User: What is the target, and where does the binder sit?

Model: The target is the immunity protein Imm1 from Actinopolymorpha. The binder, a nanobody, sits against several of its strands and neighboring loops. All structures and binding changes here are computed from predicted interfaces, not measured.

User: Here are the sequences, each numbered sequentially, without antibody numbering.

Target: MADEPERPPDRFVLAYGDGPEMAEVSNVEELDALLDRITGEARADQCPCGVHIRTEAEWDGPRMSLGIGRDFSYLTFMTWHVDGDLDPGKPTEWWCGNDRGEIPAHRGIPVQTAREAAREFVRTGDLPTNVAWADNEASP

Starting nanobody: QVQLVESGGGLVQVGGSLRLSCVVSGSRSDNYEIGWYRQAPGKRREMVADILDYVMREYAGSVKGRFTISRDNAKKTSYLQMNNVKPEDTGVYYCRLAQRTAYWGQGTQVTVSS

Backbone model:
């Protein structure tokens, strides 16, 4: 029988920018510092970007993504997303280096909400609880 | 119930181009990880290109600048555009869908001839 609760992962890998760049963070303070720097770069370059965060688990472990560099963000965790109305009501563009992606309409959420979700993920290694997650698994 | 069907493999000359397709059935979510892996004889299966989320793409260093991965959510299809192919690109190419577990296609053979 397990005699200790499962510890949260000690390290998280962020992927962002060209390449993509890879960086490790081990706590919320390192996460916030990195996200602040990415935000500054995205705004200076006028190039809003996606940031992908994963654990170093042996298997395909938990992972999330968020948007940086606009007045709103988006948020995914595995196949789940968060609905929101802060976008312009149409798909929005985000970058990772030269790669462009589109986030569907009605996925814009407050930046601070996405940042708090990322902090919780780094603290726990698990699904953030500050948002209502949705999964659009429906037949056409 | 999830099924992945690769197509588009075949013989291609060095420097040529080929486009692989992977049709996904049995899943409705469009925010899952999907990508392409390859295996040459006697080697381990390796990542070629992967769409990690709506935005992030990752490429093996050996294919960056030559291969492009894309996804058409309306058609439930992922594509791997292979340009300027080299002999080392020869192998069986597999489509992979990652959710809580990985799903794999049956593979499609790509053979680069000089």
């Amino acid at each position: 029988m397990a005699d200790e609760p499962e510890r949260p992962p000690d390290r998280f890998v962020l992927a962002y920018g060209d390449g993509p760049e890879m960086a490790e963070v081990s706590n919320v303070e390192e996460l916030d510092a990195l996200l602040d720097r990415i935000t500054g770069e995205a705004r200076a370059d006028q190039c809003p970007c996606g940031v992908h965060i994963r654990t170093e688990a042996e298997w395909d472990g938990p992972r999330m993504s968020l948007g940086i560099g606009r007045d709103f963000s988006y948020l995914t965790f595995m196949t789940w997303h968060v609905d929101g109305d802060l976008d312009p009501g149409k798909p929005t563009e985000w970058w990772c280096g030269n790669d462009r992606g589109e986030i569907p309409a009605h996925r814009g959420i407050p930046v601070q909400t996405a940042r708090e979700a990322a902090r919780e993920f780094v603290r726990t290694g698990d699904l953030p609880t500050n948002v209502a997650w949705a999964d659009n698994e429906a037949s056409p | 119930q999830v099924q992945l069907v690769e197509s588009g493999g075949g013989l291609v000359q060095v420097g040529g181009s080929l486009r692989l397709s992977c049709v996904v059935s049995g899943s409705r979510s469009d925010n899952y990880e999907i990508g392409w892996y390859r295996q040459a004889p006697g080697k381990r299966r390796e990542m070629v290109a992967d769409i990690l989320d709506y935005v992030m793409r990752e490429y093996a260093g050996s294919v960056k600048g030559r291969f492009t991965i894309s996804r058409d959510n309306a058609k439930k299809t992922s594509y791997l555009q292979m340009n300027n192919v080299k002999p080392e690109d020869t192998g069986v190419y597999y489509c992979r869908l990652a959710q809580r577990t990985a799903y794999w296609g049956q593979g499609t053979q790509v053979t680069v001839s000089s």

What happens with D53M and R96T?

Model: With D53M and R96T, predicted affinity falls sharply. Binder D53, in CDR2, hydrogen-bonds to target S65, while binder R96, in CDR3, forms a salt bridge with target D60. Losing these polar pairings may be the cost, but the variant cannot be placed reliably, and neither substitution is isolated.

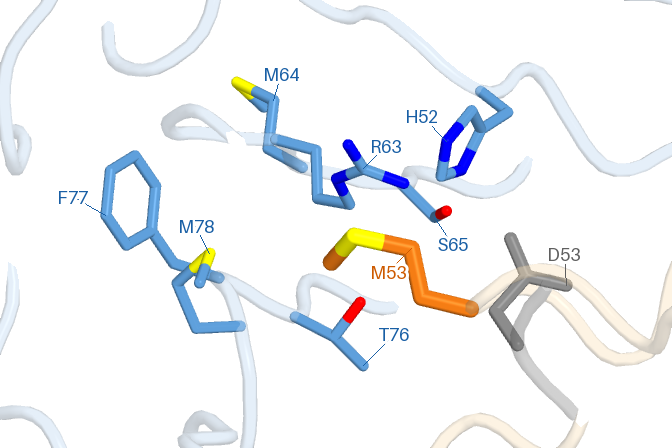
D53M, overlaid on the earlier pose near target H52, R63 and S65, with the old side chain gray, the new orange and target residues blue. Here and below, any dashes link polar atoms that lie close in one sampled model; only those that persist from model to model count as bonds in the text.

User: And E33L, in CDR1?

Model: E33L is expected to reduce affinity. Glutamate forms a salt bridge with target R63, whereas leucine rests against target T79. That nonpolar contact seems a poor exchange for a charge pair.

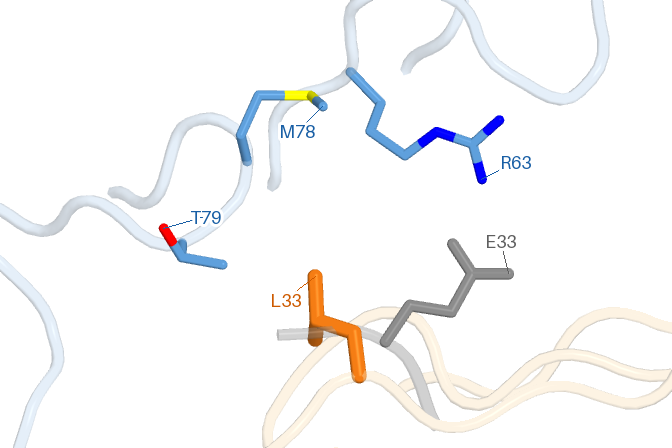
E33L beside target R63, M78 and T79.

User: What about R57Y with Q99V?

Model: R57Y with Q99V is predicted to be harmful. Beforehand, binder R57 lies against target D99, and binder Q99 grazes target M78 and T79. The variant's placement is too uncertain for contacts to explain the loss.

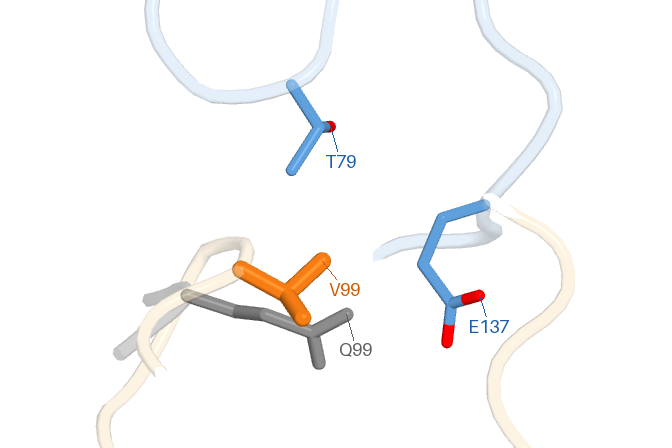
Q99V near target T79 and E137.

User: How does V55M fare?

Model: V55M lowers predicted affinity, so the starting design remains the current lead. This CDR2 valine nestles against target W94, W95 and G101. Methionine reaches target I103 but leaves W95, and binder K64 loses its hydrogen bond to the backbone of target G19. A longer, flexible chain may fit less snugly.

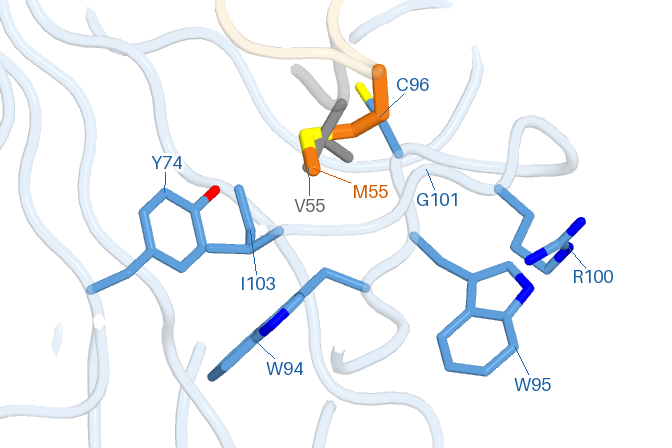
V55M among target W94, W95, G101 and I103.

User: What does Q99L do?

Model: Q99L raises predicted affinity and gives a new current lead. Where glutamine only brushes the target, leucine settles against its T79, plausibly covering the threonine's methyl group. Binder S27 also gains a hydrogen bond to target E137.

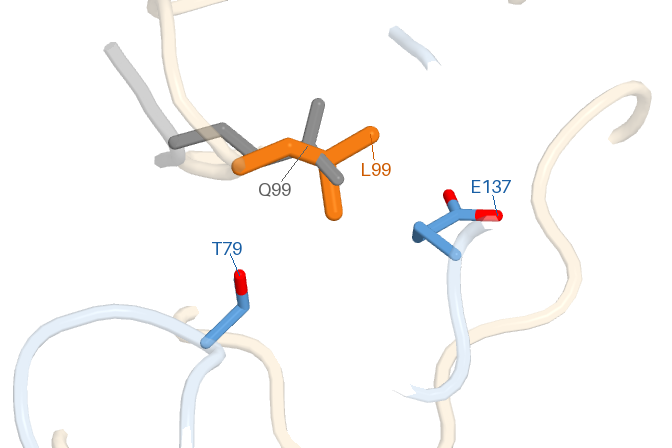
Q99L near target T79 and E137.

User: And a trial combining S29R, L52I and Y54D?

Model: Together, S29R, L52I and Y54D are expected to reduce affinity. Binder Y54 lies against target T76, I103 and P104 and hydrogen-bonds to target R107, while aspartate hardly reaches the surface. Binder position 29 loses contact with target E137, but isoleucine keeps leucine's contact with target H52. Swapping a ring for a charge beside nonpolar residues is a plausible cause, though untested alone.

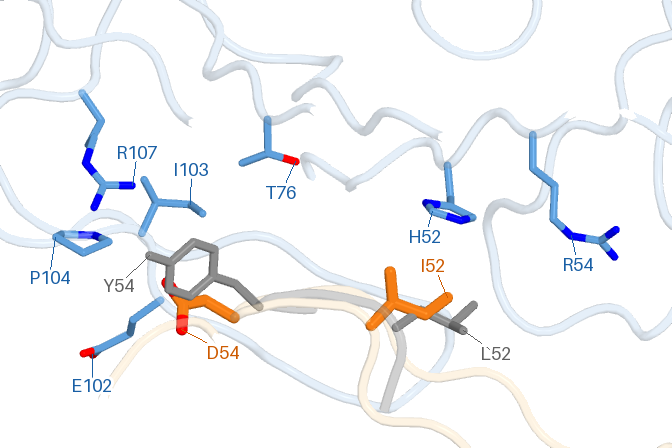
Y54D and L52I with target H52, I103, P104 and R107.

User: What about M56L with A98I?

Model: M56L with A98I is predicted to be helpful, and both carry forward. Leucine retains methionine's contacts with target A15, P20, H52 and C96 and adds V51. In CDR3, isoleucine leans on target R63, which alanine only skims. Binder R45, K64 and A102 also gain packing against target W59, G19 and D60, respectively. Branched side chains may fill these spaces better, but the credit cannot be divided.

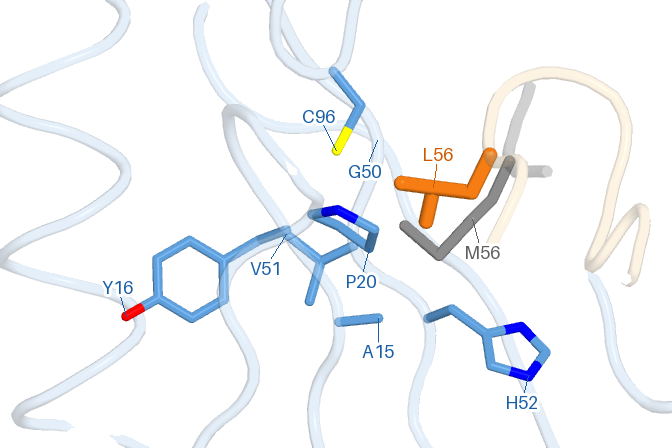
M56L among target A15, P20, V51, H52 and C96.

User: How do R28Q, L52T and E58F fare?

Model: Predicted affinity drops steeply with R28Q, L52T and E58F. In the current lead, the backbone of binder R28 hydrogen-bonds to target E137, binder L52 touches target H52, and binder E58 forms a salt bridge with target R54. No dependable arrangement emerges for the variant, leaving the cause unresolved.

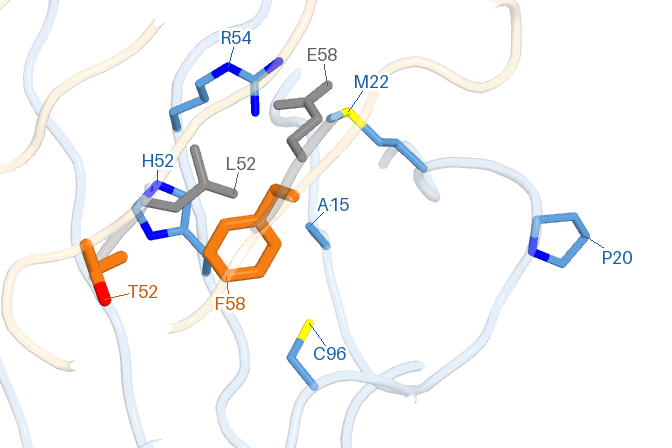
E58F and L52T near target M22, H52 and R54.

User: And L56M with E58L?

Model: L56M with E58L is predicted to be harmful. Restoring methionine gives up target V51, while leucine at binder position 58 trades the salt bridge for contact with target P20. Binder R45 and K64 lose their packing too. Either substitution could be responsible.

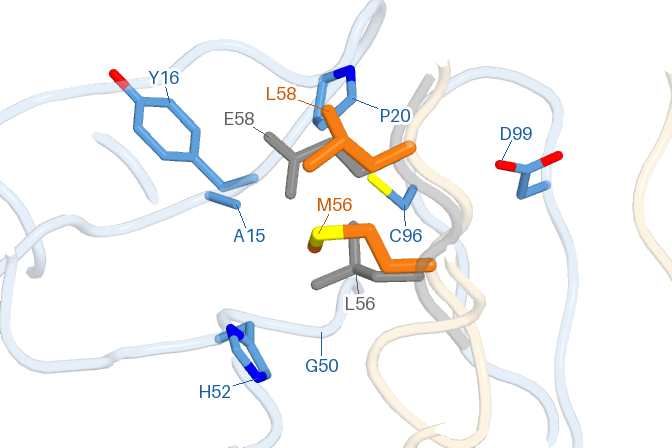
L56M and E58L near target A15, P20, H52 and C96.

User: What does R96G do?

Model: R96G is expected to reduce affinity. Arginine hydrogen-bonds to the backbone of target W59, despite sitting near the positive target R63. Glycine makes no lasting contact, and binder R45 and K64 again lose packing, although binder I98 and A102 pick up target W59. The missing bond and added flexibility may outweigh any relief from repulsion.

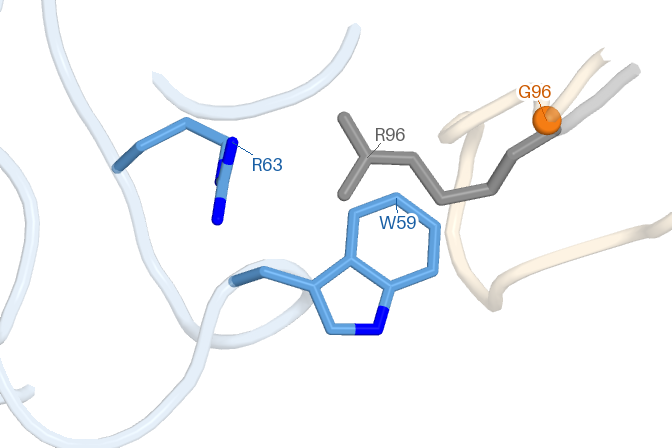
R96G beside target W59 and R63.

User: How about V55Y?

Model: Predicted affinity falls with V55Y. Tyrosine keeps valine's partners, adds target C96 and R100, and hydrogen-bonds to target Y74 and the G50 backbone. Other contacts form elsewhere, but packing is lost between binder D53 and target S65, binder L56 and target V51, and binder R45 and target W59. The bulky ring may displace its neighbors, so added contacts need not mean a better fit.

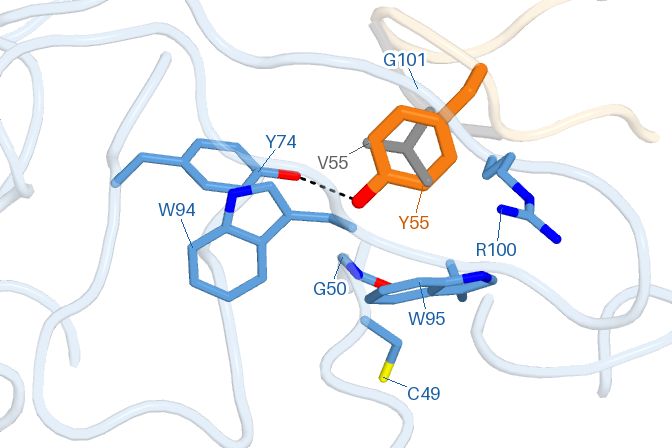
V55Y among target G50, Y74, W94 and W95.

User: And E58I?

Model: E58I is predicted to be harmless but brings no clear gain, so it is not kept. Isoleucine exchanges the salt bridge to target R54 for contact with target P20 and M22. That bridge appears replaceable, which hints that L56M contributed to the earlier loss alongside E58L.

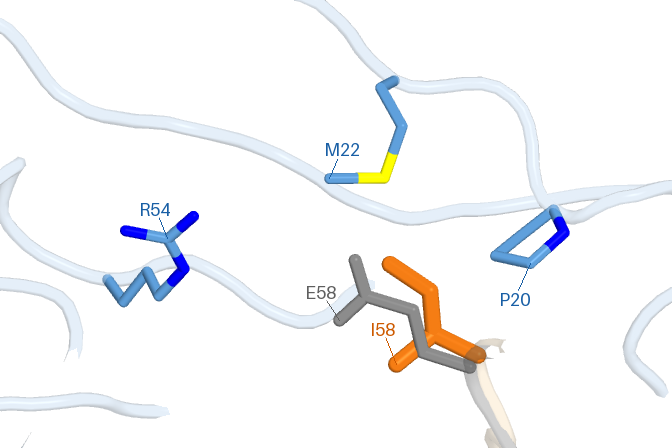
E58I near target P20, M22 and R54.

User: What happens with R28T, S29F and E58Q?

Model: R28T, S29F and E58Q are expected to enhance affinity, and all enter the current lead. Phenylalanine keeps serine's packing against target T79 and E137 and extends to D135. Threonine makes only glancing contact, and glutamine meets target A15 in place of the salt bridge. Binder positions 27 to 29 lose their hydrogen bonds to target E137, but binder D30 gains packing and a backbone hydrogen bond with target N136. CDR1 may sit better this way, although no substitution is isolated.

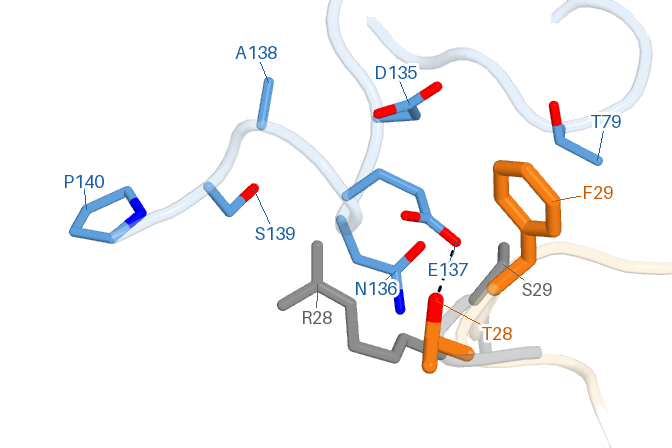
R28T and S29F near target T79, D135, N136 and E137.

User: What about E33S with I98L?

Model: E33S with I98L is predicted to be very harmful. Serine loses glutamate's salt bridge and packing with target R63. Leucine still touches that arginine, adds a backbone hydrogen bond to it and reaches target D60, while binder D30 and R96 lose hydrogen bonds. Taken with E33L, this suggests the negative charge at binder position 33 matters, though I98L may share the blame.

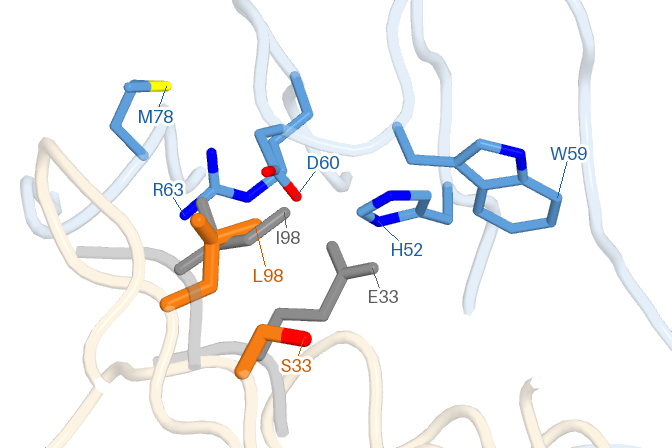
I98L and E33S near target W59, D60 and R63.

User: How does V55T fare?

Model: V55T lowers predicted affinity. Valine now touches target Y74, W94, W95, G101 and I103, of which threonine retains only W94 and G101. Binder F29 and D30 also lose contacts. Since threonine resembles valine in shape, its hydroxyl probably suits this hydrophobic pocket poorly.

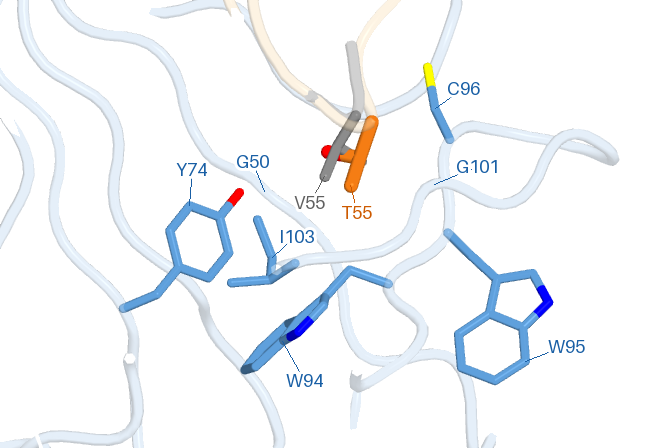
V55T among target Y74, W94, W95, G101 and I103.

User: And Q58R?

Model: Q58R is expected to reduce affinity greatly. The side chain moves from target A15 to target W59. Binder E33 stops packing against target R63 and engages target R54 and W59, while binder Y37 loses target W59. A long positive side chain near target R54 may force this rearrangement.

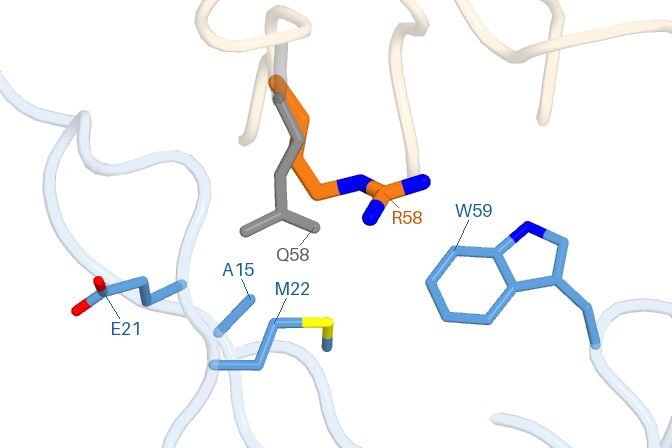
Q58R near target A15, E21, M22 and W59.

User: Which design comes out best overall?

Model: The one carrying R28T, S29F, M56L, E58Q, A98I and Q99L. Its predicted affinity is far above the starting design's, and its interface is modelled with confidence.

Final nanobody: QVQLVESGGGLVQVGGSLRLSCVVSGSTFDNYEIGWYRQAPGKRREMVADILDYVLRQYAGSVKGRFTISRDNAKKTSYLQMNNVKPEDTGVYYCRLILRTAYWGQGTQVTVSS

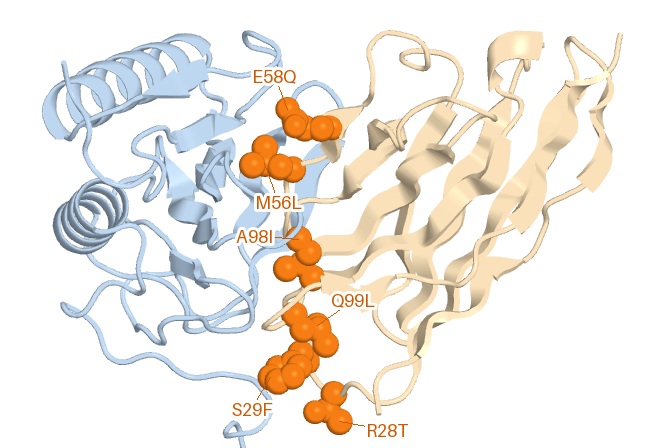
The final complex, with the target pale blue, the binder pale orange and side chains differing from the start as orange spheres.

User: So what does this target want from a binder?

Model: The predictions favor compact hydrophobic side chains in CDR2: binder V55 against target W94 and W95, and binder L56 against target V51, H52 and C96. Beside them, binder L52 meets target H52, binder D53 hydrogen-bonds to target S65, and the ring of binder Y54 covers target I103 and P104, though these were changed only in combinations.

They also favor an acidic binder E33 facing target R63, and binder R96 reaching the backbone of target W59. Nonpolar bulk helps at binder L99, against target T79, and possibly at binder F29 and I98, whose gains came with other substitutions.

The predictions argue against enlarging binder position 55 or making it polar, removing the charge at 33, stripping 96 to glycine, or placing arginine at 58, where glutamate, glutamine and isoleucine all appear acceptable.